Nanobody recognition of a virulence factor domain-containing protein

The target, a virulence factor domain-containing protein from Pseudomonadota, or possibly one domain of it: MAALTIVSWRGIPAQVIVKQGRKSAKVLLSPRFQHAIDRAAMRAGKGGSEAYMADWQRGAPRECGDDLQAEAEAEAARIEARFDDEALKRLVRQKGLACPA

The starting nanobody: QVQLQESGGGLVQPGGSLRLSCAASGFTFRLELMYWVRQAPEKGLEWVSTIGWYGETKYYKDSVKGRFTVSRDNAKNTLYLQMNSLKPEDAAQYYCAKSDFEDEDSIFGADAIGYRGQGTQVTVSS

Computed backbone of the complex, before any changes:
């Protein structure tokens, strides 16, 4: 069984990684996610310090099928559909936190 | 096998400029978050700059902001650091690095560098 992990900056997804032993597949989300991360990090005051790097997170791994690339692409597509531009704007206003503090 | 090779260091006078390059191979460069770190003698690794996968989002340590510019050329698998207005405090061995997001035990930041090159020395003479 392969394991799927979503890499996020706080609550904003950036990359899907599917790993099985020494093999892996990675799929980047579209540039609007990286732009959202940049704006959220600036609002959080982390753009000028190593603290920005510390907020990268791996989600809990989830078992998935053995076609690593297809699994990564399918999850990336689901994320793209779930996080429309308005969802990302909300996350930016919340400094990347999925739940307002 | 992941390989990162830094170049472009040297001796420069205060206020001078250098452009560092990092040639990457053994992995799909465009899929990796890339960053620069540096280490002065008898000091720990210090984060300098991070650049996003598409080359548009760029982060800098406050002490270098406005003086250093990070960039990447995904077609050439190369990371760059343009360093202007160099100060004696910038003298260090400079390394390019990529995150190791696949390693569950890695922490992120300068101390969690999964892979880095041998470095290139920047010396700023007074």
């Amino acid at each position: 069984m392969a394991a799927l992990t979503i890499v996020s900056w706080r609550g904003i997804p950036a990359q899907v990684i599917v790993k099985q032993g020494r093999k892996s597949a990675k799929v980047l989300l579209s540039p609007r996610f990286q732009h959202a991360i940049d704006r959220a990090a600036m609002r959080a005051g982390k753009g000028g310090s190593e603290a920005y790097m510390a907020d990268w997170q791996r989600g809990a791994p989830r078992e998935c099928g053995d076609d690593l690339q297809a699994e990564a692409e399918a999850e990336a597509a689901r994320i793209e559909a779930r996080f429309d531009d308005e969802a990302l704007k909300r996350l930016v206003r919340q400094k990347g936190l999925a739940c307002p503090a | 096998q992941v390989q990162l090779q830094e170049s472009g260091g040297g001796l420069v006078q205060p206020g001078g400029s250098l452009r560092l390059s990092c040639a990457a191979s053994g992995f799909t460069f465009r899929l990796e978050l890339m960053y620069w770190v540096r280490q002065a003698p008898e000091k720990g690794l210090e984060w300098v700059s991070t650049i996003g996968w598409y080359g548009e989002t760029k982060y800098y340590k406050d002490s270098v902001k406005g003086r250093f510019t990070v960039s990447r050329d995904n077609a050439k698998n190369t990371l760059y650091l343009q360093m202007n207005s160099l100060k004696p405090e910038d003298a260090a061995q400079y390394y390019c690095a990529k995150s190791d997001f696949e390693d569950e035990d890695s922490i992120f930041g300068a101390d969690a560098i999964g892979y880095r090159g041998q470095g290139t020395q920047v010396t700023v003479s007074s």

The site spans target strands, bearing A14, Q15, K26, L28, W56 and R58, and helices, bearing Q34, D38, Y52 and M53. The nanobody's CDR1 meets target K26 and L28, CDR2 reaches from L28 across the helices, and CDR3 runs past K19 and R58. Numbering is sequential along each chain and follows no antibody scheme. Every structure and outcome here is a computer prediction of binding, with no measurement behind it. Each variant is compared with the incumbent, the best design so far.

1. W53H, Y54Q and T57S in CDR2 make predicted binding much weaker. In the starting binder, W53 lies against target A14, L28, Q34 and W56, Y54 against L28, P31 and Q34, and T57 against Q34 and D38. All three replacements are smaller and probably cover less surface, but the variant yields no reliable pose to confirm this.

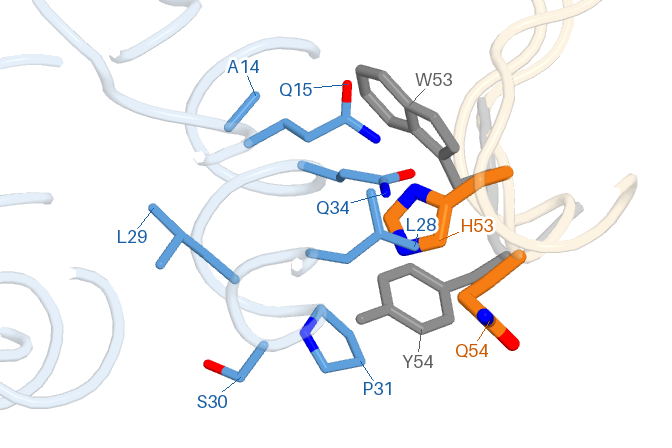
W53H and Y54Q are laid onto the earlier pose near target L28, P31 and Q34, with old side chains gray, new ones orange and target residues blue. The close-ups each come from a single predicted structure, whose polar contacts are dashed; the description keeps to bonds found in a majority of the models.

2. With W53V and F108I, predicted affinity falls sharply. Branched aliphatic groups replace two binder rings, including the CDR3 phenylalanine that rests on target W56, Q57 and R58. Lost aromatic packing is a plausible cause, although the complex cannot be modelled with confidence.

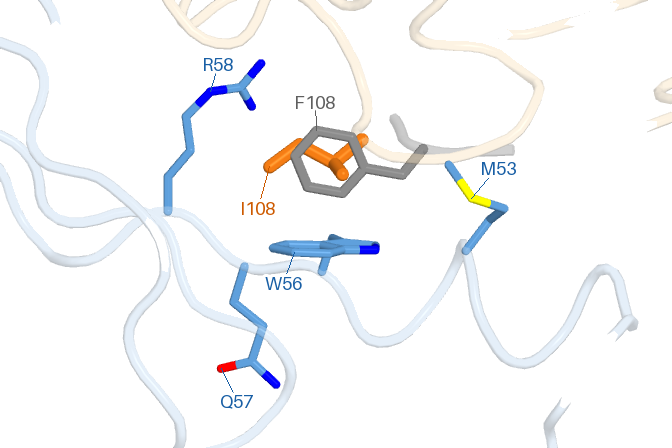
F108I is shown beside target M53, W56, Q57 and R58.

3. The variant carrying E32W, G52Q and W53H is far less likely to bind, by the model. It gives up the binder carboxylate that pairs with target K26, adds a side chain where glycine grazes target Q34, and shrinks the ring at 53. No dependable pose emerges. Loss of binder W53 is common to these three variants, which makes it the leading suspect.

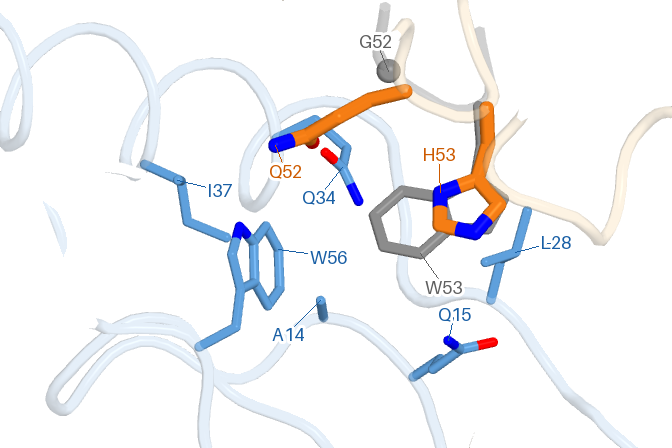
W53H and G52Q appear among target A14, L28, Q34 and W56.

4. W53Y with S106V leaves predicted affinity about level, and the starting design remains the incumbent. Of the tryptophan's contacts, tyrosine retains only target L28, yet a large aromatic ring seems sufficient. Binder residue 106 bonds to target R58 through its backbone, which valine does as well.

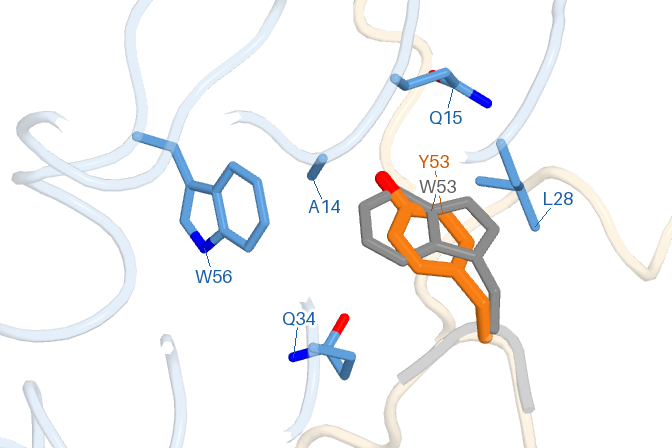
W53Y is shown with target A14, Q15, L28, Q34 and W56.

5. T50F and D103N are predicted to strengthen binding, and both are carried forward. Binder T50 touches target Y52 and M53; phenylalanine keeps both and reaches W56, suggesting a better fit to this nonpolar patch. Binder N103 preserves the backbone hydrogen bond to target R58. Elsewhere, binder T57 gains a hydrogen bond to target D38, while binder D62 parts from target G48. The ring is the more visible change, but its effect is not isolated.

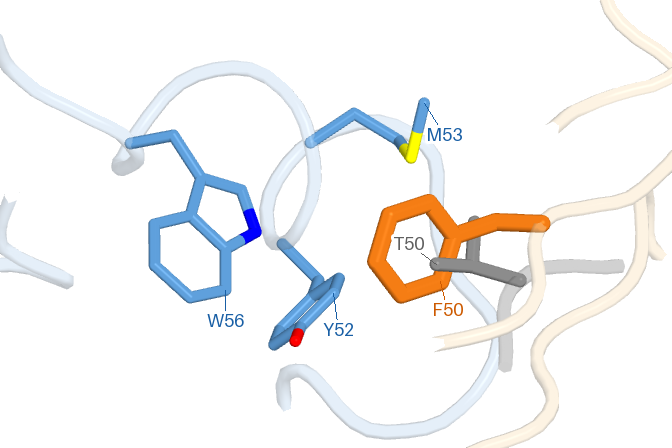
T50F faces target Y52, M53 and W56.

6. The predicted effect of L31D, Y54F and E104D is negative. Aspartate at binder position 31 still touches target L28 but loses the packing with K26 and the backbone bond to Q15. Binder F54 lacks the hydroxyl that bonds to the target L29 backbone and moves toward H35, while binder W53 loses target A14, Q15 and L28. A new salt bridge from binder D104 to target K19 apparently cannot offset this loosening on the strands.

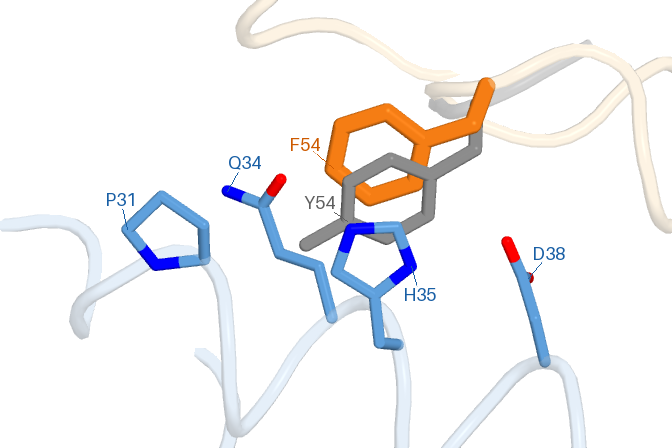
Y54F is shown near target P31, Q34 and H35, with the old binder laid onto the new pose.

7. Y59F, D100N and E104I make no appreciable difference to predicted binding and are not kept. Binder F59 meets target G47, G48 and Y52 just as tyrosine does, so the hydroxyl looks dispensable. Position 100 has no stable contact in either form. Binder I104 loses a backbone bond to target R58, perhaps balanced by a new salt bridge from binder D105 to that arginine.

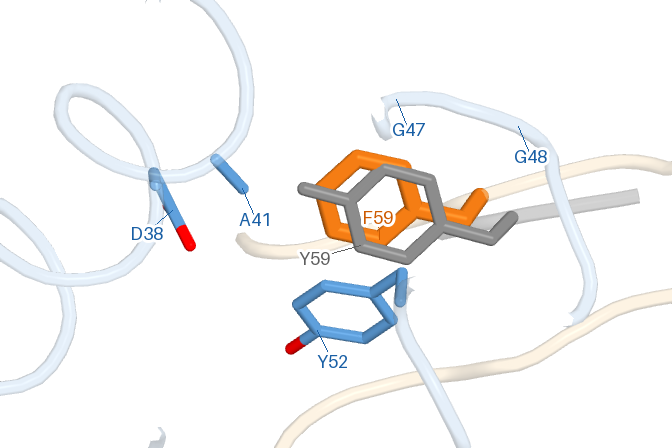
Y59F sits beside target G47, G48 and Y52.

8. Predicted affinity falls with L31Q, F50Y and E56T. Binder Q31 adds a hydrogen bond to the target K26 backbone but leaves L28. Binder Y50 likewise gains a bond to target Y52 but leaves W56, and the short T56 loses glutamate's bond to target H35. The new polar contacts seem a poor exchange for those surrendered.

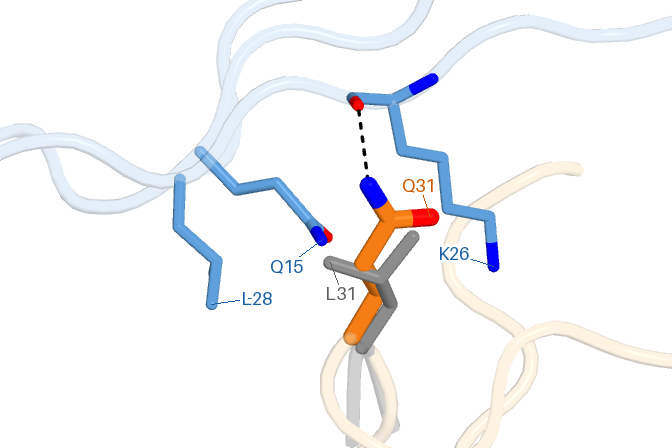
L31Q is shown with target Q15, K26 and L28.

9. F50Y, now paired with T57N, is predicted to weaken binding. Tyrosine contacts only target Y52, whereas phenylalanine also covers M53 and W56. Binder N57 keeps the hydrogen bond to target D38, though the one to Q34 becomes simple packing. Both F50Y variants lose target W56, suggesting that a hydroxyl keeps the ring from settling into this patch.

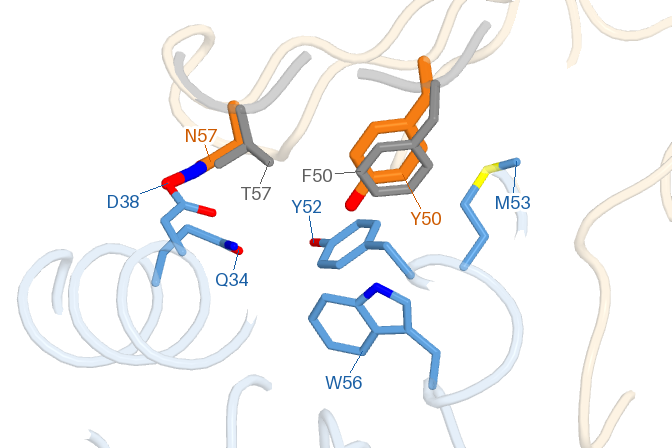
T57N and F50Y appear with target Q34, D38, Y52, M53 and W56.

10. With R30Y and W53S, predicted binding is far weaker. The pose shifts: serine bonds to target Q34 and D38 on the helix, abandoning the surface of A14, Q15, L28 and W56 that tryptophan covers. Binder Y30 finds target P31, where arginine only skims L28, but binder L31 loses target Q15 and K26. A large ring at 53 probably holds the nanobody in register.

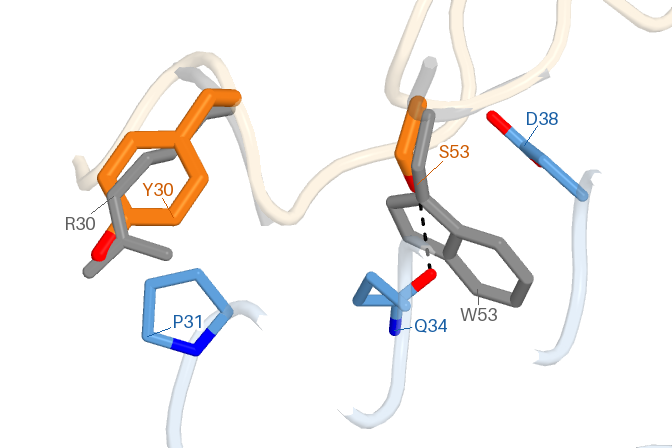
W53S and R30Y are shown near target P31, Q34 and D38, with the old binder laid onto the new pose.

11. Predicted affinity rises with E104S and D105N, and this variant becomes the incumbent. Binder N105 forms a hydrogen bond to target R58, which aspartate only brushes. Position 104 loses its backbone bond to that arginine, but binder E102 gains one, and binder N103 bonds to target K19. Removing two charges from an acidic loop may let it arrange its hydrogen bonds better, even beside basic target residues.

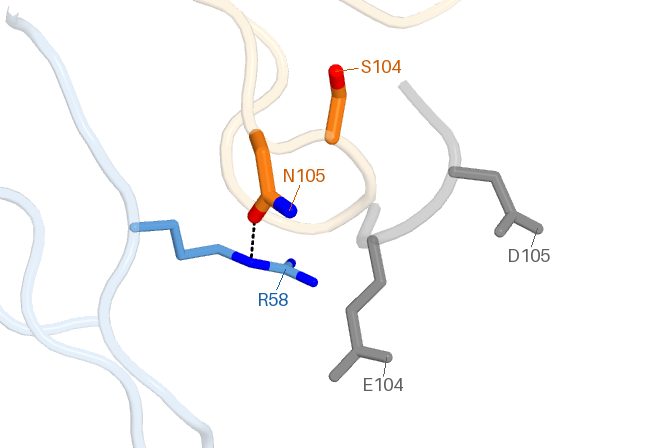
D105N and E104S are shown by target R58, with the old binder laid onto the new pose.

12. The predicted effect of S104T and F108M is neutral, so the incumbent stands. Serine and threonine both make only glancing contact with target R58. Methionine lies against target M53 as phenylalanine does, implying that a flexible nonpolar chain can serve at binder position 108.

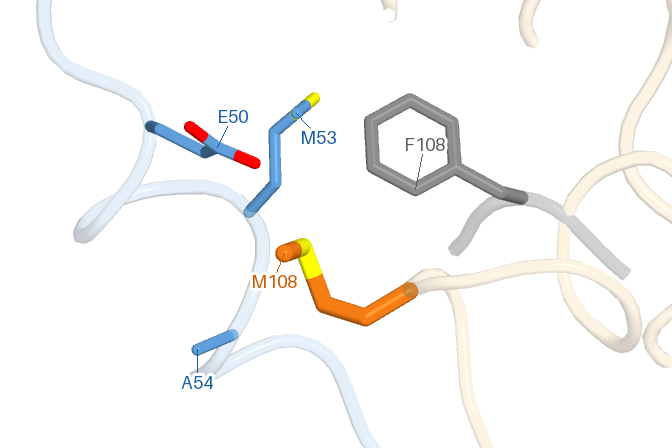
F108M appears near target E50, M53 and A54, with the old binder laid onto the new pose.

13. E102W, S104E and F108S give a variant that is less likely to bind, by the model. Binder W102 spreads over target A3, T5, I17, K19 and P61, but forfeits the salt bridge to K26 and the backbone bond to R58. Binder S108 loses target M53, and E104 restores a charge that scarcely engages the target. The added surface seems not to repay these losses.

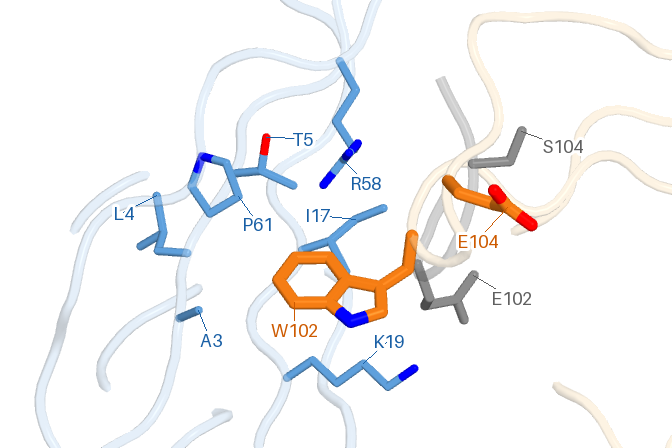
E102W and S104E are shown among target T5, I17, K19, R58 and P61.

14. Predicted binding is stronger with L33M, Y54F and I107G, and all three are adopted. Binder M33 settles against target W56, which leucine hardly reaches. Glycine at 107 gives up target M53 and W56, but neighbouring binder F108 now meets W56. Binder F54 retains target L28, P31 and Q34 without the hydrogen bond to L29. Because Y54F also occurs in variant 6, it may be merely tolerated, with repacking around target W56 a plausible source of the gain.

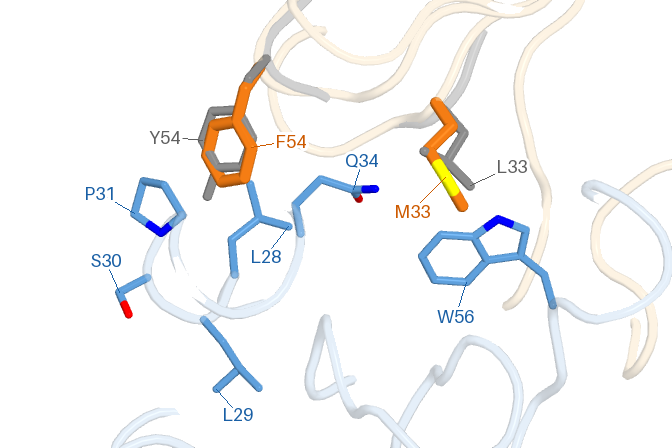
Y54F and L33M appear with target L28, L29, P31, Q34 and W56.

15. F101L and S104G leave predicted affinity essentially unchanged, and neither is retained. Leucine loses the binder ring's close packing with target V7, W56 and Q57, while position 104 stays at the fringe of target R58. Binder F108 picks up target V7, but the contacts do not fully explain why the loss costs so little.

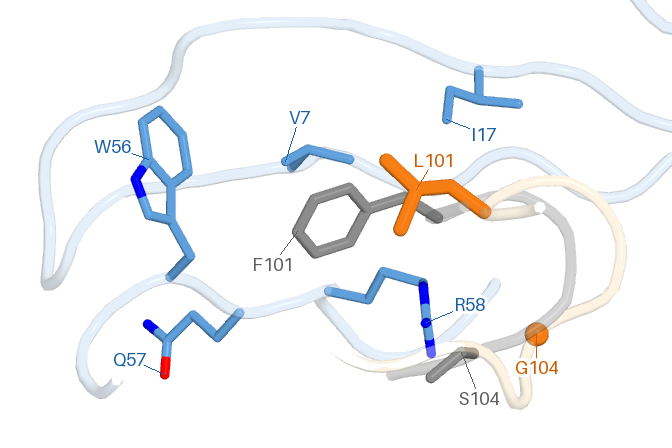
F101L and S104G are shown beside target V7, I17, W56, Q57 and R58.

16. F50T and N105S are predicted to weaken binding. Threonine keeps target M53 but loses Y52, and serine loses both of asparagine's hydrogen bonds to target R58, including one between the backbones. Either substitution, or both, could account for the decline.

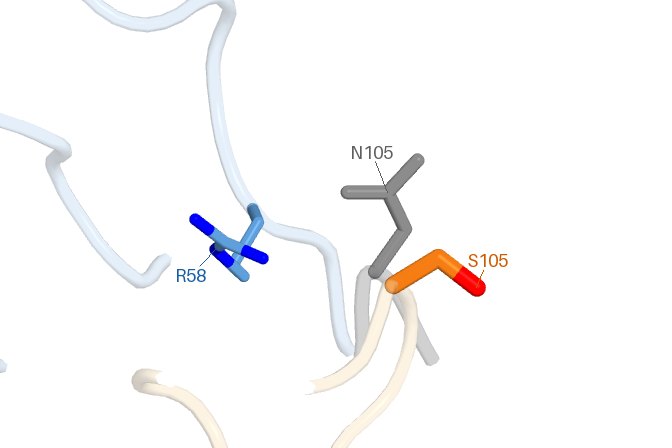
N105S is shown next to target R58.

The best design is variant 14, whose predicted binding is far stronger than that of the starting nanobody and whose interface is modelled with confidence. It carries L33M, T50F, Y54F, D103N, E104S, D105N and I107G.

Its sequence: QVQLQESGGGLVQPGGSLRLSCAASGFTFRLEMMYWVRQAPEKGLEWVSFIGWFGETKYYKDSVKGRFTVSRDNAKNTLYLQMNSLKPEDAAQYYCAKSDFENSNSGFGADAIGYRGQGTQVTVSS

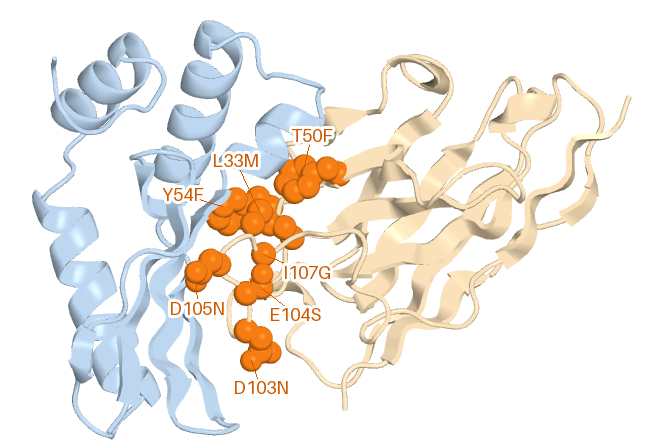
The final complex is shown with the target pale blue, the binder pale orange and the side chains that differ from the start as orange spheres.

The predictions favor a binder that covers the target's nonpolar surface around L28, Y52, M53 and W56. Since substitutions always come in groups, individual preferences are inferences. Binder position 53 calls for a large aromatic, tryptophan or tyrosine, and position 50 for phenylalanine. Leucine at 31, methionine at 33 and phenylalanine or methionine at 108 complete the packing.

Around this core, the predictions favor binder glutamates at 32 and 102 facing target K26, hydrogen bonds from binder E56 and T57 to the target helix, and neutral asparagines at 103 and 105 facing target K19 and R58. Binder position 104 accepts several uncharged residues. They disfavor histidine, valine or serine at binder position 53, tyrosine or threonine at 50, polar residues at 31, and exchanging the salt bridge at 102 for bulk.